Substitutions in a nanobody against an Rrf2 family regulator

The target is an Rrf2 family transcriptional regulator, possibly a single domain of it, from unclassified Candidatus Riflebacteria: MFMKISTRSRYGLRIMVELAQNAGKGLISAETIAKKQEISEKYIHLLVGPLISAGLVRAVRGAQGGYEIARSSDNISALDVIAAIEGKTEPAPCLGQKFTCSRETDCATQDLWKTLASAVDNVLADCTLTSLMYRHRSKQEAAITYQI

The starting nanobody, numbered sequentially like the target, is: EVQLVESGGGLVQPGGSLRLSCAASGVTSDRNRMGWFRQAPGKGREFVATHLRLPGSERTNYADSVKGRFTISRDNAGNSVYLQMNSLRAEDTAVYYCLFQSIGYGGGGNSYVYWGQGTQVTVSS

Co-folded model of the target and the binder:
Amino acid sequence: MFMKISTRSRYGLRIMVELAQNAGKGLISAETIAKKQEISEKYIHLLVGPLISAGLVRAVRGAQGGYEIARSSDNISALDVIAAIEGKTEPAPCLGQKFTCSRETDCATQDLWKTLASAVDNVLADCTLTSLMYRHRSKQEAAITYQI
Amino acid sequence: EVQLVESGGGLVQPGGSLRLSCAASGVTSDRNRMGWFRQAPGKGREFVATHLRLPGSERTNYADSVKGRFTISRDNAGNSVYLQMNSLRAEDTAVYYCLFQSIGYGGGGNSYVYWGQGTQVTVSS
């Protein structure tokens, strides 16, 4: 099984990084996020719903309303954001893929795929929004240094 | 269908302790996040603590305001989450909501979020 990161998940991560960068500076509007991240305002409204439902974003209504990060960027991982965007907020009768070996005919290769899946999960779970912010800043600083 | 039943709320004096419980029924996966958020009157819902369980891996996170005072834990089966709240203060007064989130591989398409109905915690002299 090959994992793909959807356009929705990539944009969700960009929204969350923007909110993390704005933490402590008040609420930020969908219009401002749209300008900074070059994502349509309509698409931001589509994506913030799942993020709010998962407890990652807090929304305040009204003329002075907007969005803010609901948890410290140190406490939000890429796995959290992707899970919120890709999952449903409605009850689910079946959770995850059932890895049962009703026969032992393919258990050896199944262990390999389980190991790979766990490695992906751990990479995503260890990748905080804080680390994404610092990785971006480090690349910008390196580019500036080489120009001088 | 996942259903969440919260318990353990109540009235307690400052400096006291409470233990919140949230039992999840209908869980069929050992890949999930459970946790606690709270909402004080006139404020937004605030993160308190989470416990992420993945095969062979567990992670906890706390809001800075509760570190050292609150402890999140799970039973062995992972169907219940607990919040031990010590050294309670007036600002801990809130409705506490349980969160359950299933986690698909790589965060993919079987990730669902459930919220409890909330349990009241009141810290008052």

All structures and outcomes here are computed predictions, not measurements, and real binding may differ.

1. Problem: Is a gain, a loss or no change predicted from Q101I/N110G? Solution: A gain. In the binder's CDR3, Q101 only grazes target D80, A83 and A84, whereas I101 rests against target A54, plausibly a better match of nonpolar surfaces. G110 gives up the contact of N110 with target G96, and binder R59 loses its hydrogen bond to target N122. Neither substitution can be credited alone. Both are kept, making this mutant the parent, the design on which the next mutant is built and against which it is judged.

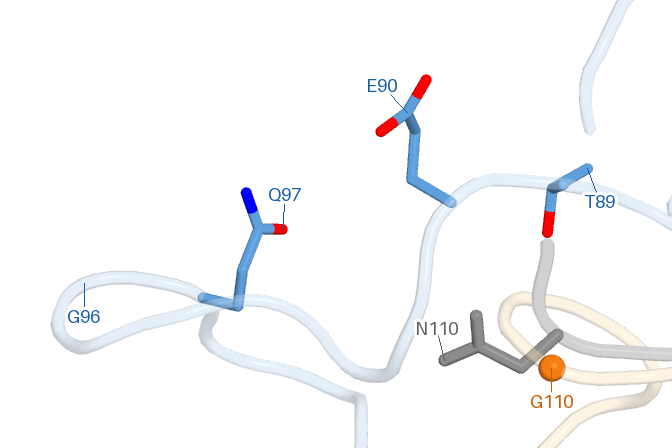
N110G near target T89, E90, G96 and Q97, with the old side chain gray, the new one orange and target residues blue. These views use one predicted model apiece and draw its polar contacts as dashes; only those that persist from model to model count as bonds in the text.

2. Problem: Is Y105G/S111R/Y112M expected to hurt binding? Solution: Yes, it hurts. The binder shifts as CDR3 changes partners. Y105 lies against target A117, but G105 makes a backbone hydrogen bond to target E90. R111 loses the serine's contact with target A83 and its backbone pairing with K88, while M112 meets target G87 instead of K88. The backbone hydrogen bond from binder G106 to target D121 also goes. The parent stays.

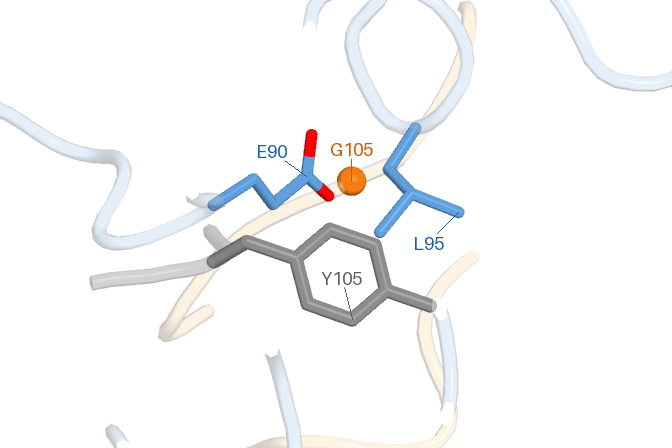
Y105G near target E90 and L95, with the old binder laid onto the new pose.

3. Problem: Is the I103F mutant predicted to bind more strongly or more weakly than the parent? Solution: More strongly. In CDR3, I103 touches target L79, and F103 reaches both L79 and A83. The larger ring probably covers this nonpolar helical patch more fully. Binder Y112 also gains contact with target L95. I103F is carried forward.

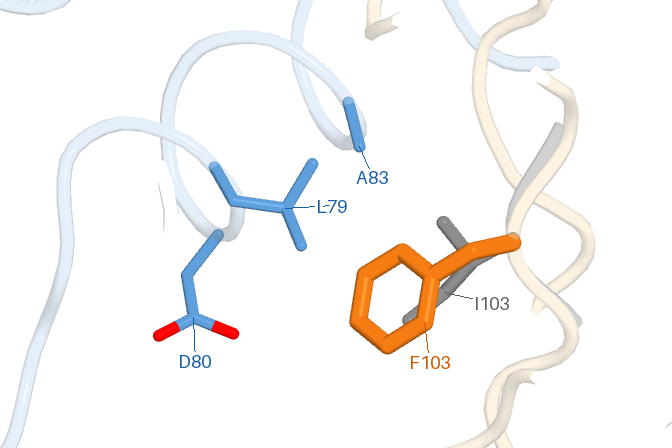
I103F with target L79, D80 and A83.

4. Problem: Does the prediction show a gain, a loss or no change from R33A/G107F/Y112A? Solution: A large loss. In the parent, R33 of CDR1 forms a salt bridge with target D80 and lies against target R71 despite their like charges. In CDR3, the G107 backbone hydrogen-bonds to target D121, and Y112 covers target K88, A92 and L95. Alanine can replace neither the charge nor the ring, but the mutant cannot be placed reliably, so the cause is uncertain. It is dropped.

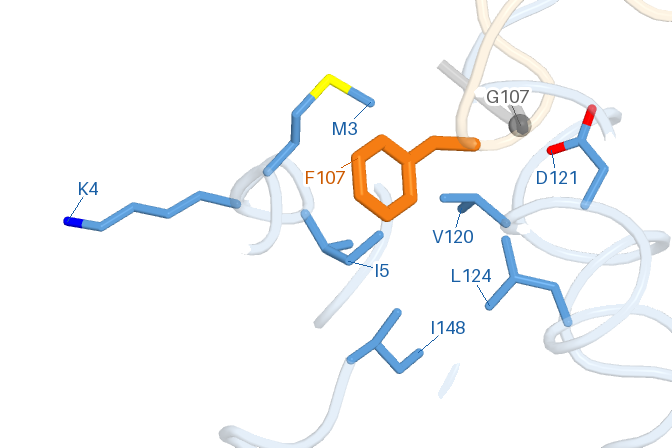
G107F among target M3, K4, I5, V120, D121 and L124.

5. Problem: Does I101Y/G108S/G110D hurt predicted binding? Solution: Yes, badly, and all these CDR3 substitutions are discarded. Y101 keeps target A54, adds D80, A83 and A84, and hydrogen-bonds to the backbone of D80 and A84. S108 brushes target Q97 and K98 instead of E86, and D110 presses against target K88, where glycine only skims nearby residues. Yet the binder moves, breaking the bond from its G106 to target D121 and separating its Y112 from target L95. Added local contacts may not repay a disturbed loop.

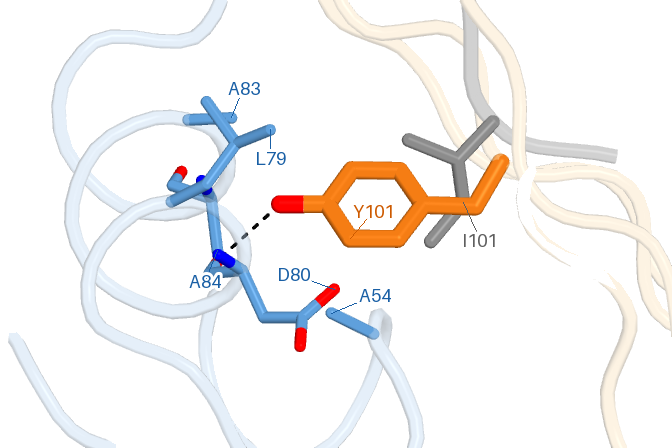
I101Y with target A54, L79, D80, A83 and A84.

6. Problem: Which is expected of L52G/G108L/G110D, a stronger binder than the parent or a weaker one? Solution: A much weaker one, which is not kept. L52 in CDR2 only grazes target A125, and both CDR3 glycines sit loosely near target E86. The mutant has no dependable modelled arrangement, and such faint contacts do not explain the loss. The glycines may allow a turn that other residues strain.

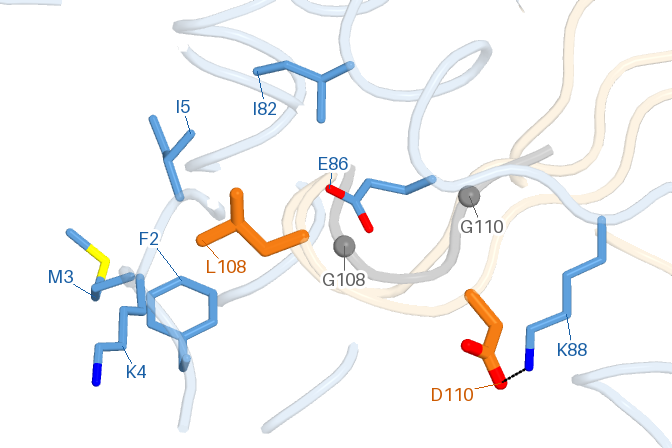
G108L/G110D near target F2, M3, K4, I5, I82, E86 and K88.

7. Problem: Gain, loss or no change in predicted binding from L52F? Solution: Essentially no change. Where the CDR2 leucine just reaches target A125, phenylalanine settles against both A125 and L79. Binder L54 gains contact with target D121, and binder R59 hydrogen-bonds to the A125 backbone. The ring evidently fits this nonpolar surface, but the extra contacts bring no clear benefit, and the parent stays.

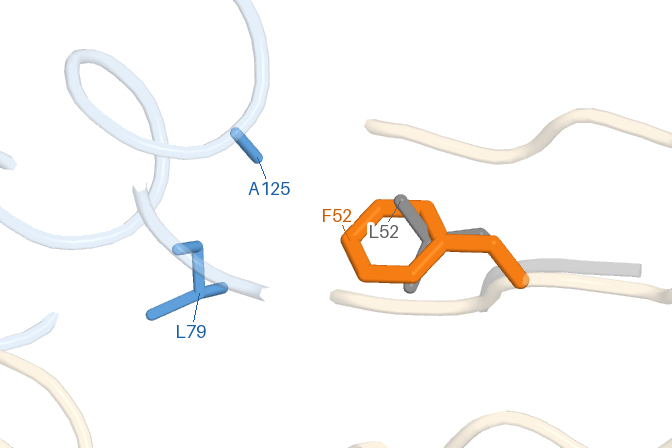
L52F with target L79 and A125.

8. Problem: Is L54P predicted to hurt binding? Solution: Yes, severely. L54 in CDR2 leans on target L79, whereas proline makes no lasting contact and the binder shifts. Binder R31 trades its salt bridge with target D121 for a hydrogen bond to N122, and binder Y105 leaves target K114, although binder R59 gains a bond to the target A125 backbone. Proline's short reach and constrained backbone probably suit this loop poorly. It is rejected.

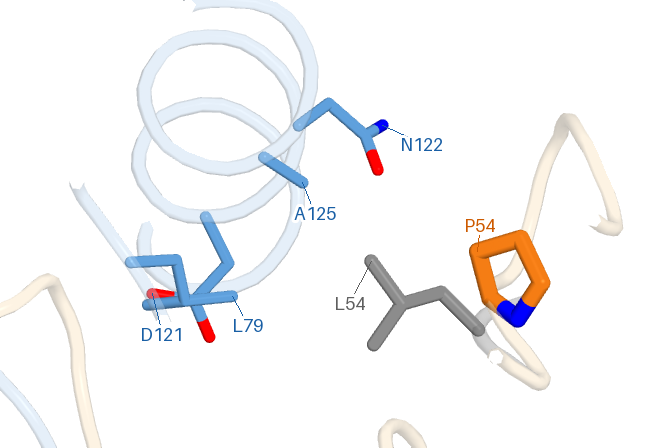
L54P near target L79, D121, N122 and A125.

9. Problem: Is R33G/R59S/G108K modelled as a stronger or a weaker binder than the parent? Solution: A far weaker one, with no trustworthy placement. The substitutions remove the salt bridges from binder R33 to target D80 and from R59, in CDR2, to target D126. They also put a long lysine where G108 skims target E86. Losing charge pairs is a plausible cause, though nothing isolates it. The parent is retained.

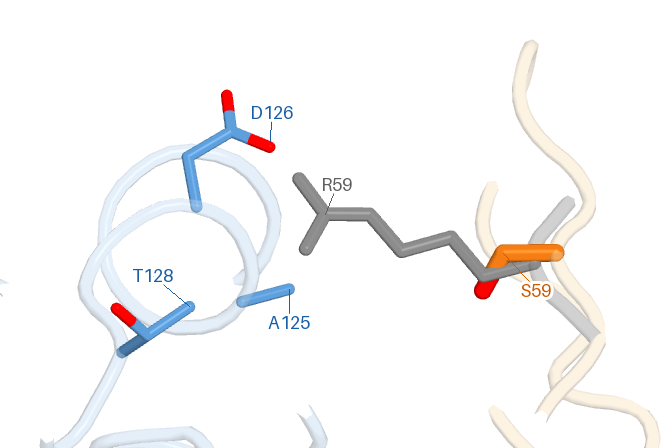
R59S near target A125, D126 and T128, with the mutant laid onto the parent's pose.

10. Problem: Should a gain, a loss or no change be expected from R31Y/G107K/Y112F? Solution: A large loss, so none is kept. Tyrosine cannot reproduce the salt bridge from R31, in CDR1, to target D121. Lysine replaces the glycine whose backbone bonds to that same aspartate, and F112 lacks the hydroxyl of the tyrosine lying over target K88, A92 and L95. The predicted complex is too uncertain to show new contacts or assign blame.

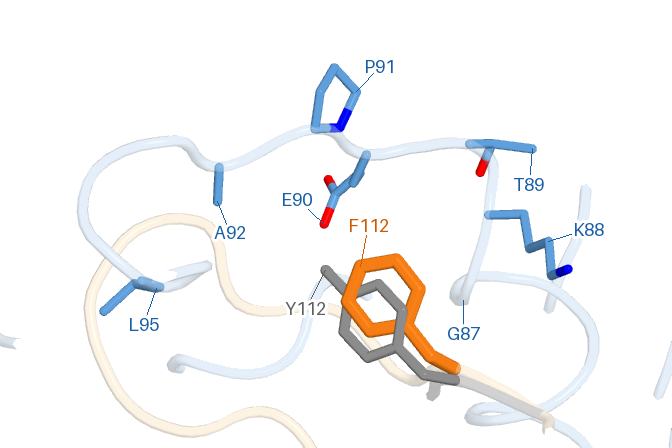
Y112F beside target K88, E90, P91, A92 and L95.

11. Problem: Does R31K/Y112R/Y114M hurt the binder's computed affinity? Solution: Yes, it does. K31 preserves the salt bridge to target D121, but R112 loses the tyrosine's hold on target K88, A92 and L95. Binder position 114, in CDR3, makes no stable contact before or after. The binder shifts and gains some contacts elsewhere, while its Y105 leaves target K114 and its G106 and S111 lose backbone bonds to target D121 and K88. This points tentatively to the CDR3 substitutions. The parent stands.

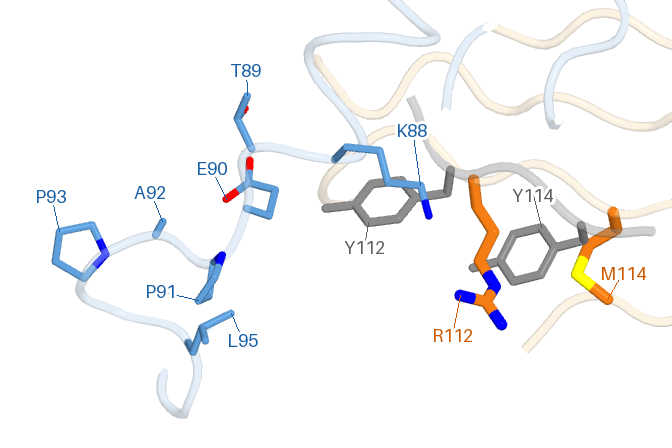
Y112R/Y114M near target K88, E90, P91, A92 and L95.

12. Problem: Which better describes R31Y/P55N in the prediction, stronger than the parent or weaker? Solution: Much weaker. Y31 hydrogen-bonds to target S118 in place of the arginine's salt bridge with D121. N55 in CDR2 also bonds to S118, whereas proline only brushes target N122. These neutral bonds seem a poor exchange for a charge pair, though removing proline may also loosen CDR2. Both substitutions are dropped.

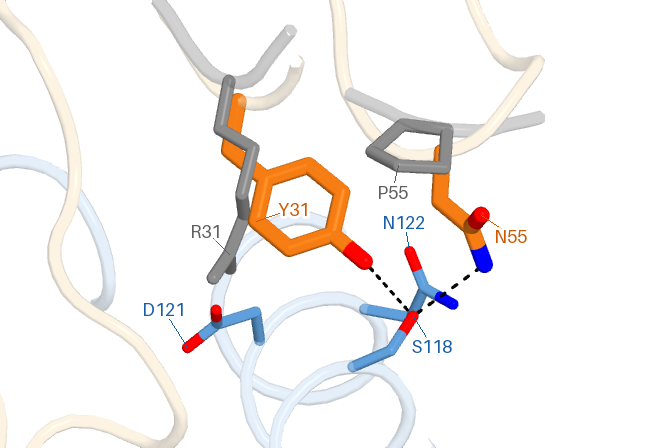
R31Y/P55N with target S118, D121 and N122.

13. Problem: Is the computed effect of Y105G/G106A/Y112W a gain, a loss or no change? Solution: A loss. W112 keeps the tyrosine's contacts with target K88, A92 and L95. However, G105 only grazes target D121, where Y105 lies along K114 and A117. A106 touches target A117 and V120 but lacks the glycine's backbone bond to D121. The cost therefore seems likelier to arise at binder positions 105 and 106. The parent is unchanged.

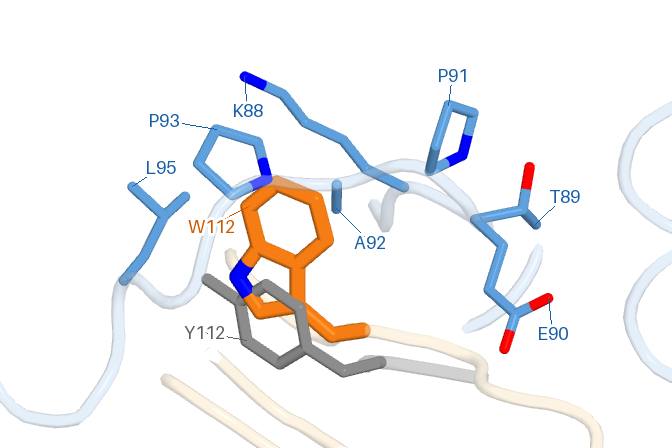
Y112W with target K88, E90, P91, A92 and L95.

14. Problem: Is S102D/Y114V expected to hurt binding? Solution: Yes, greatly. Binder S102 only skims target L95, and D102, Y114 and V114 make no persistent target contact. Even so, the binder repositions. Its S57 and R59 gain hydrogen bonds to target N122, but its Y105, G106 and S111 lose their interactions with target K114, D121 and A83, respectively. An indirect effect on CDR3 shape is plausible. The mutant is set aside.

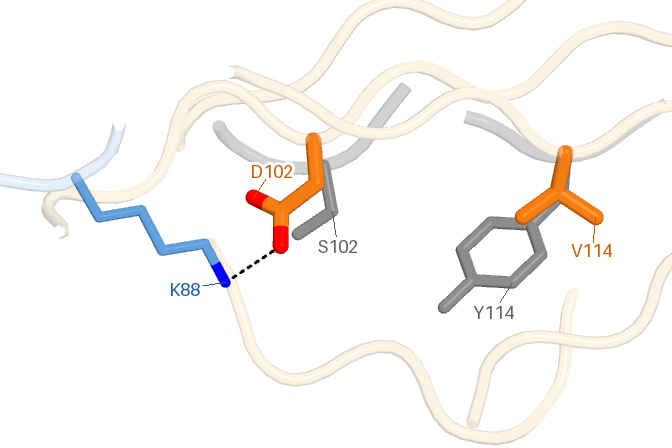
S102D/Y114V near target K88, with the old binder laid onto the new pose.

15. Problem: Is Y114L predicted to make a stronger binder or a weaker one? Solution: A weaker one, which is not kept. Neither side chain holds onto the target, yet the binder again shifts. Its Y105 leaves target K114, and its G106 and S111 lose their backbone bonds to target D121 and K88. Similar disruption accompanies methionine and valine here, suggesting that Y114 supports the shape of CDR3.

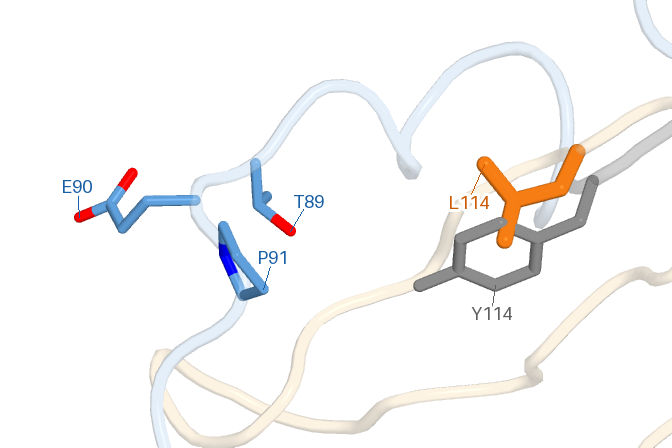
Y114L near target T89, E90 and P91.

16. Problem: Gain, loss or no change in modelled binding from R31G/G107E? Solution: A large loss, with no convincing placement on the target. In the parent, both binder positions engage target D121, R31 by a salt bridge and G107 through its backbone. The mutant removes the positive charge and introduces a negative one, which the aspartate may repel. Neither substitution is carried forward.

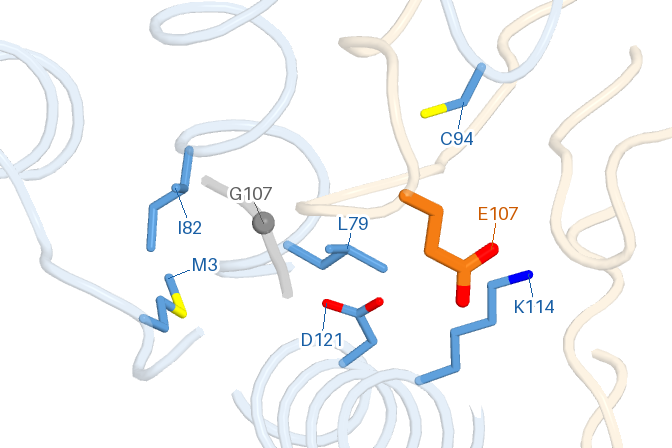
G107E near target M3, L79, I82, K114 and D121, with the mutant laid onto the parent's pose.

17. Problem: Does L52F/G56N/G107V hurt predicted binding? Solution: No, it helps, and this mutant becomes the parent. F52 again meets target L79 and A125. Binder R59 gains a bond to the A125 backbone, while binder L54 leaves L79. CDR2 position 56 stays clear of the target as either residue. V107 exchanges the glycine's backbone bond to target D121 for nonpolar contact with M3 and I5. Since L52F alone makes little difference, valine is a plausible contributor, but its effect is not isolated.

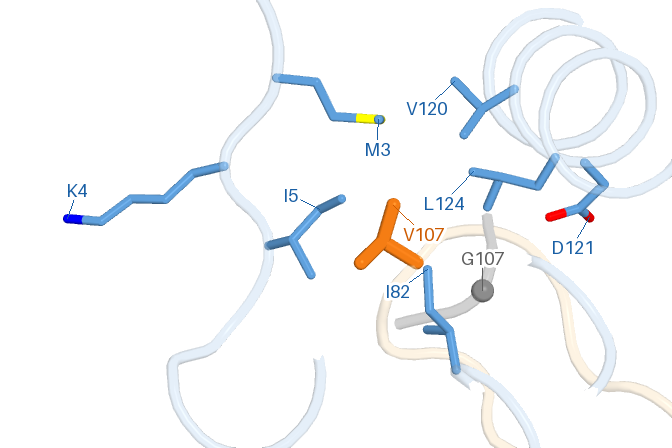
G107V among target M3, I5, I82, V120, D121 and L124.

18. Problem: Is I101W/Y105M/Y112S expected to be stronger or weaker than the parent? Solution: Much weaker, and it is discarded. W101 extends beyond target A54 to L56, D80, A83 and A84. M105 keeps target K114 and A117 but loses F99, and S112 lets go of target K88. Binder F103 also leaves target L79, R33 leaves target R71, and S111 loses its backbone pairing with target A83. As with tyrosine, a large ring at 101 may crowd its neighbours, though the other substitutions could be responsible.

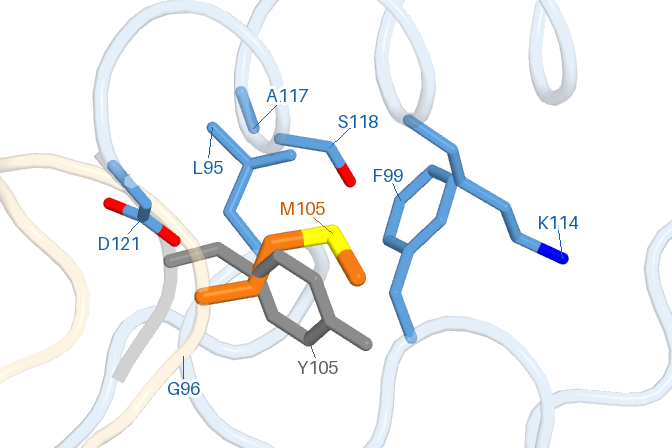
Y105M with target L95, F99, K114, A117 and D121.

The best design is mutant 17, which carries L52F/G56N/Q101I/I103F/G107V/N110G. It is predicted to bind far better than the start, with a confidently modelled interface: EVQLVESGGGLVQPGGSLRLSCAASGVTSDRNRMGWFRQAPGKGREFVATHFRLPNSERTNYADSVKGRFTISRDNAGNSVYLQMNSLRAEDTAVYYCLFISFGYGVGGGSYVYWGQGTQVTVSS

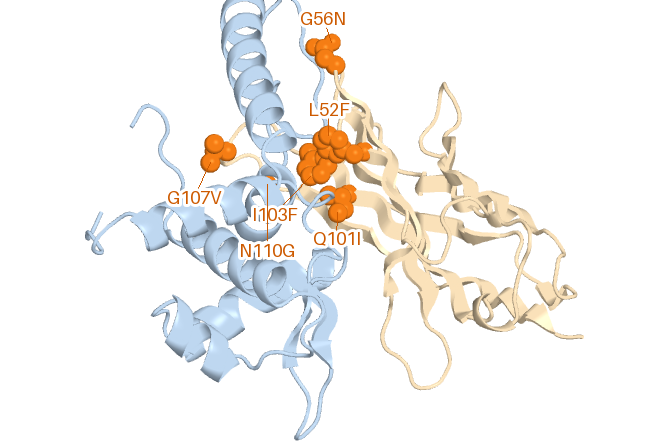
The whole final complex, with the target pale blue, the binder pale orange and side chains that differ from the start as orange spheres.

For this target, the predictions favor nonpolar contacts flanked by charge pairs. The clearest single improvement is phenylalanine at binder position 103, against target L79 and A83. Moderately sized nonpolar residues appear suited to 101, against target A54, and 107, against target M3 and I5, while position 52 accepts leucine or phenylalanine. Positive side chains at binder positions 31, 33 and 59 pair with target D121, D80 and D126. In CDR3, the favored design keeps Y105 over target F99, K114 and A117, Y112 against target K88, and the backbone bonds from G106 to target D121 and from S111 to target A83 and K88. Framework residues F37, F47, N61 and W115, untested here, add contacts with target G55, R71, N75 and S53.

The predictions disfavor proline at binder position 54 and replacing Y114, even though that tyrosine makes no stable target contact. Less certainly, because these substitutions come only in combinations, they argue against removing the positive charges, large rings at 101, charged or aromatic residues at 107, and replacing the glycines at 108 and 110. Extra contacts alone do not ensure better predicted binding, especially when CDR3 loses the ones it already has.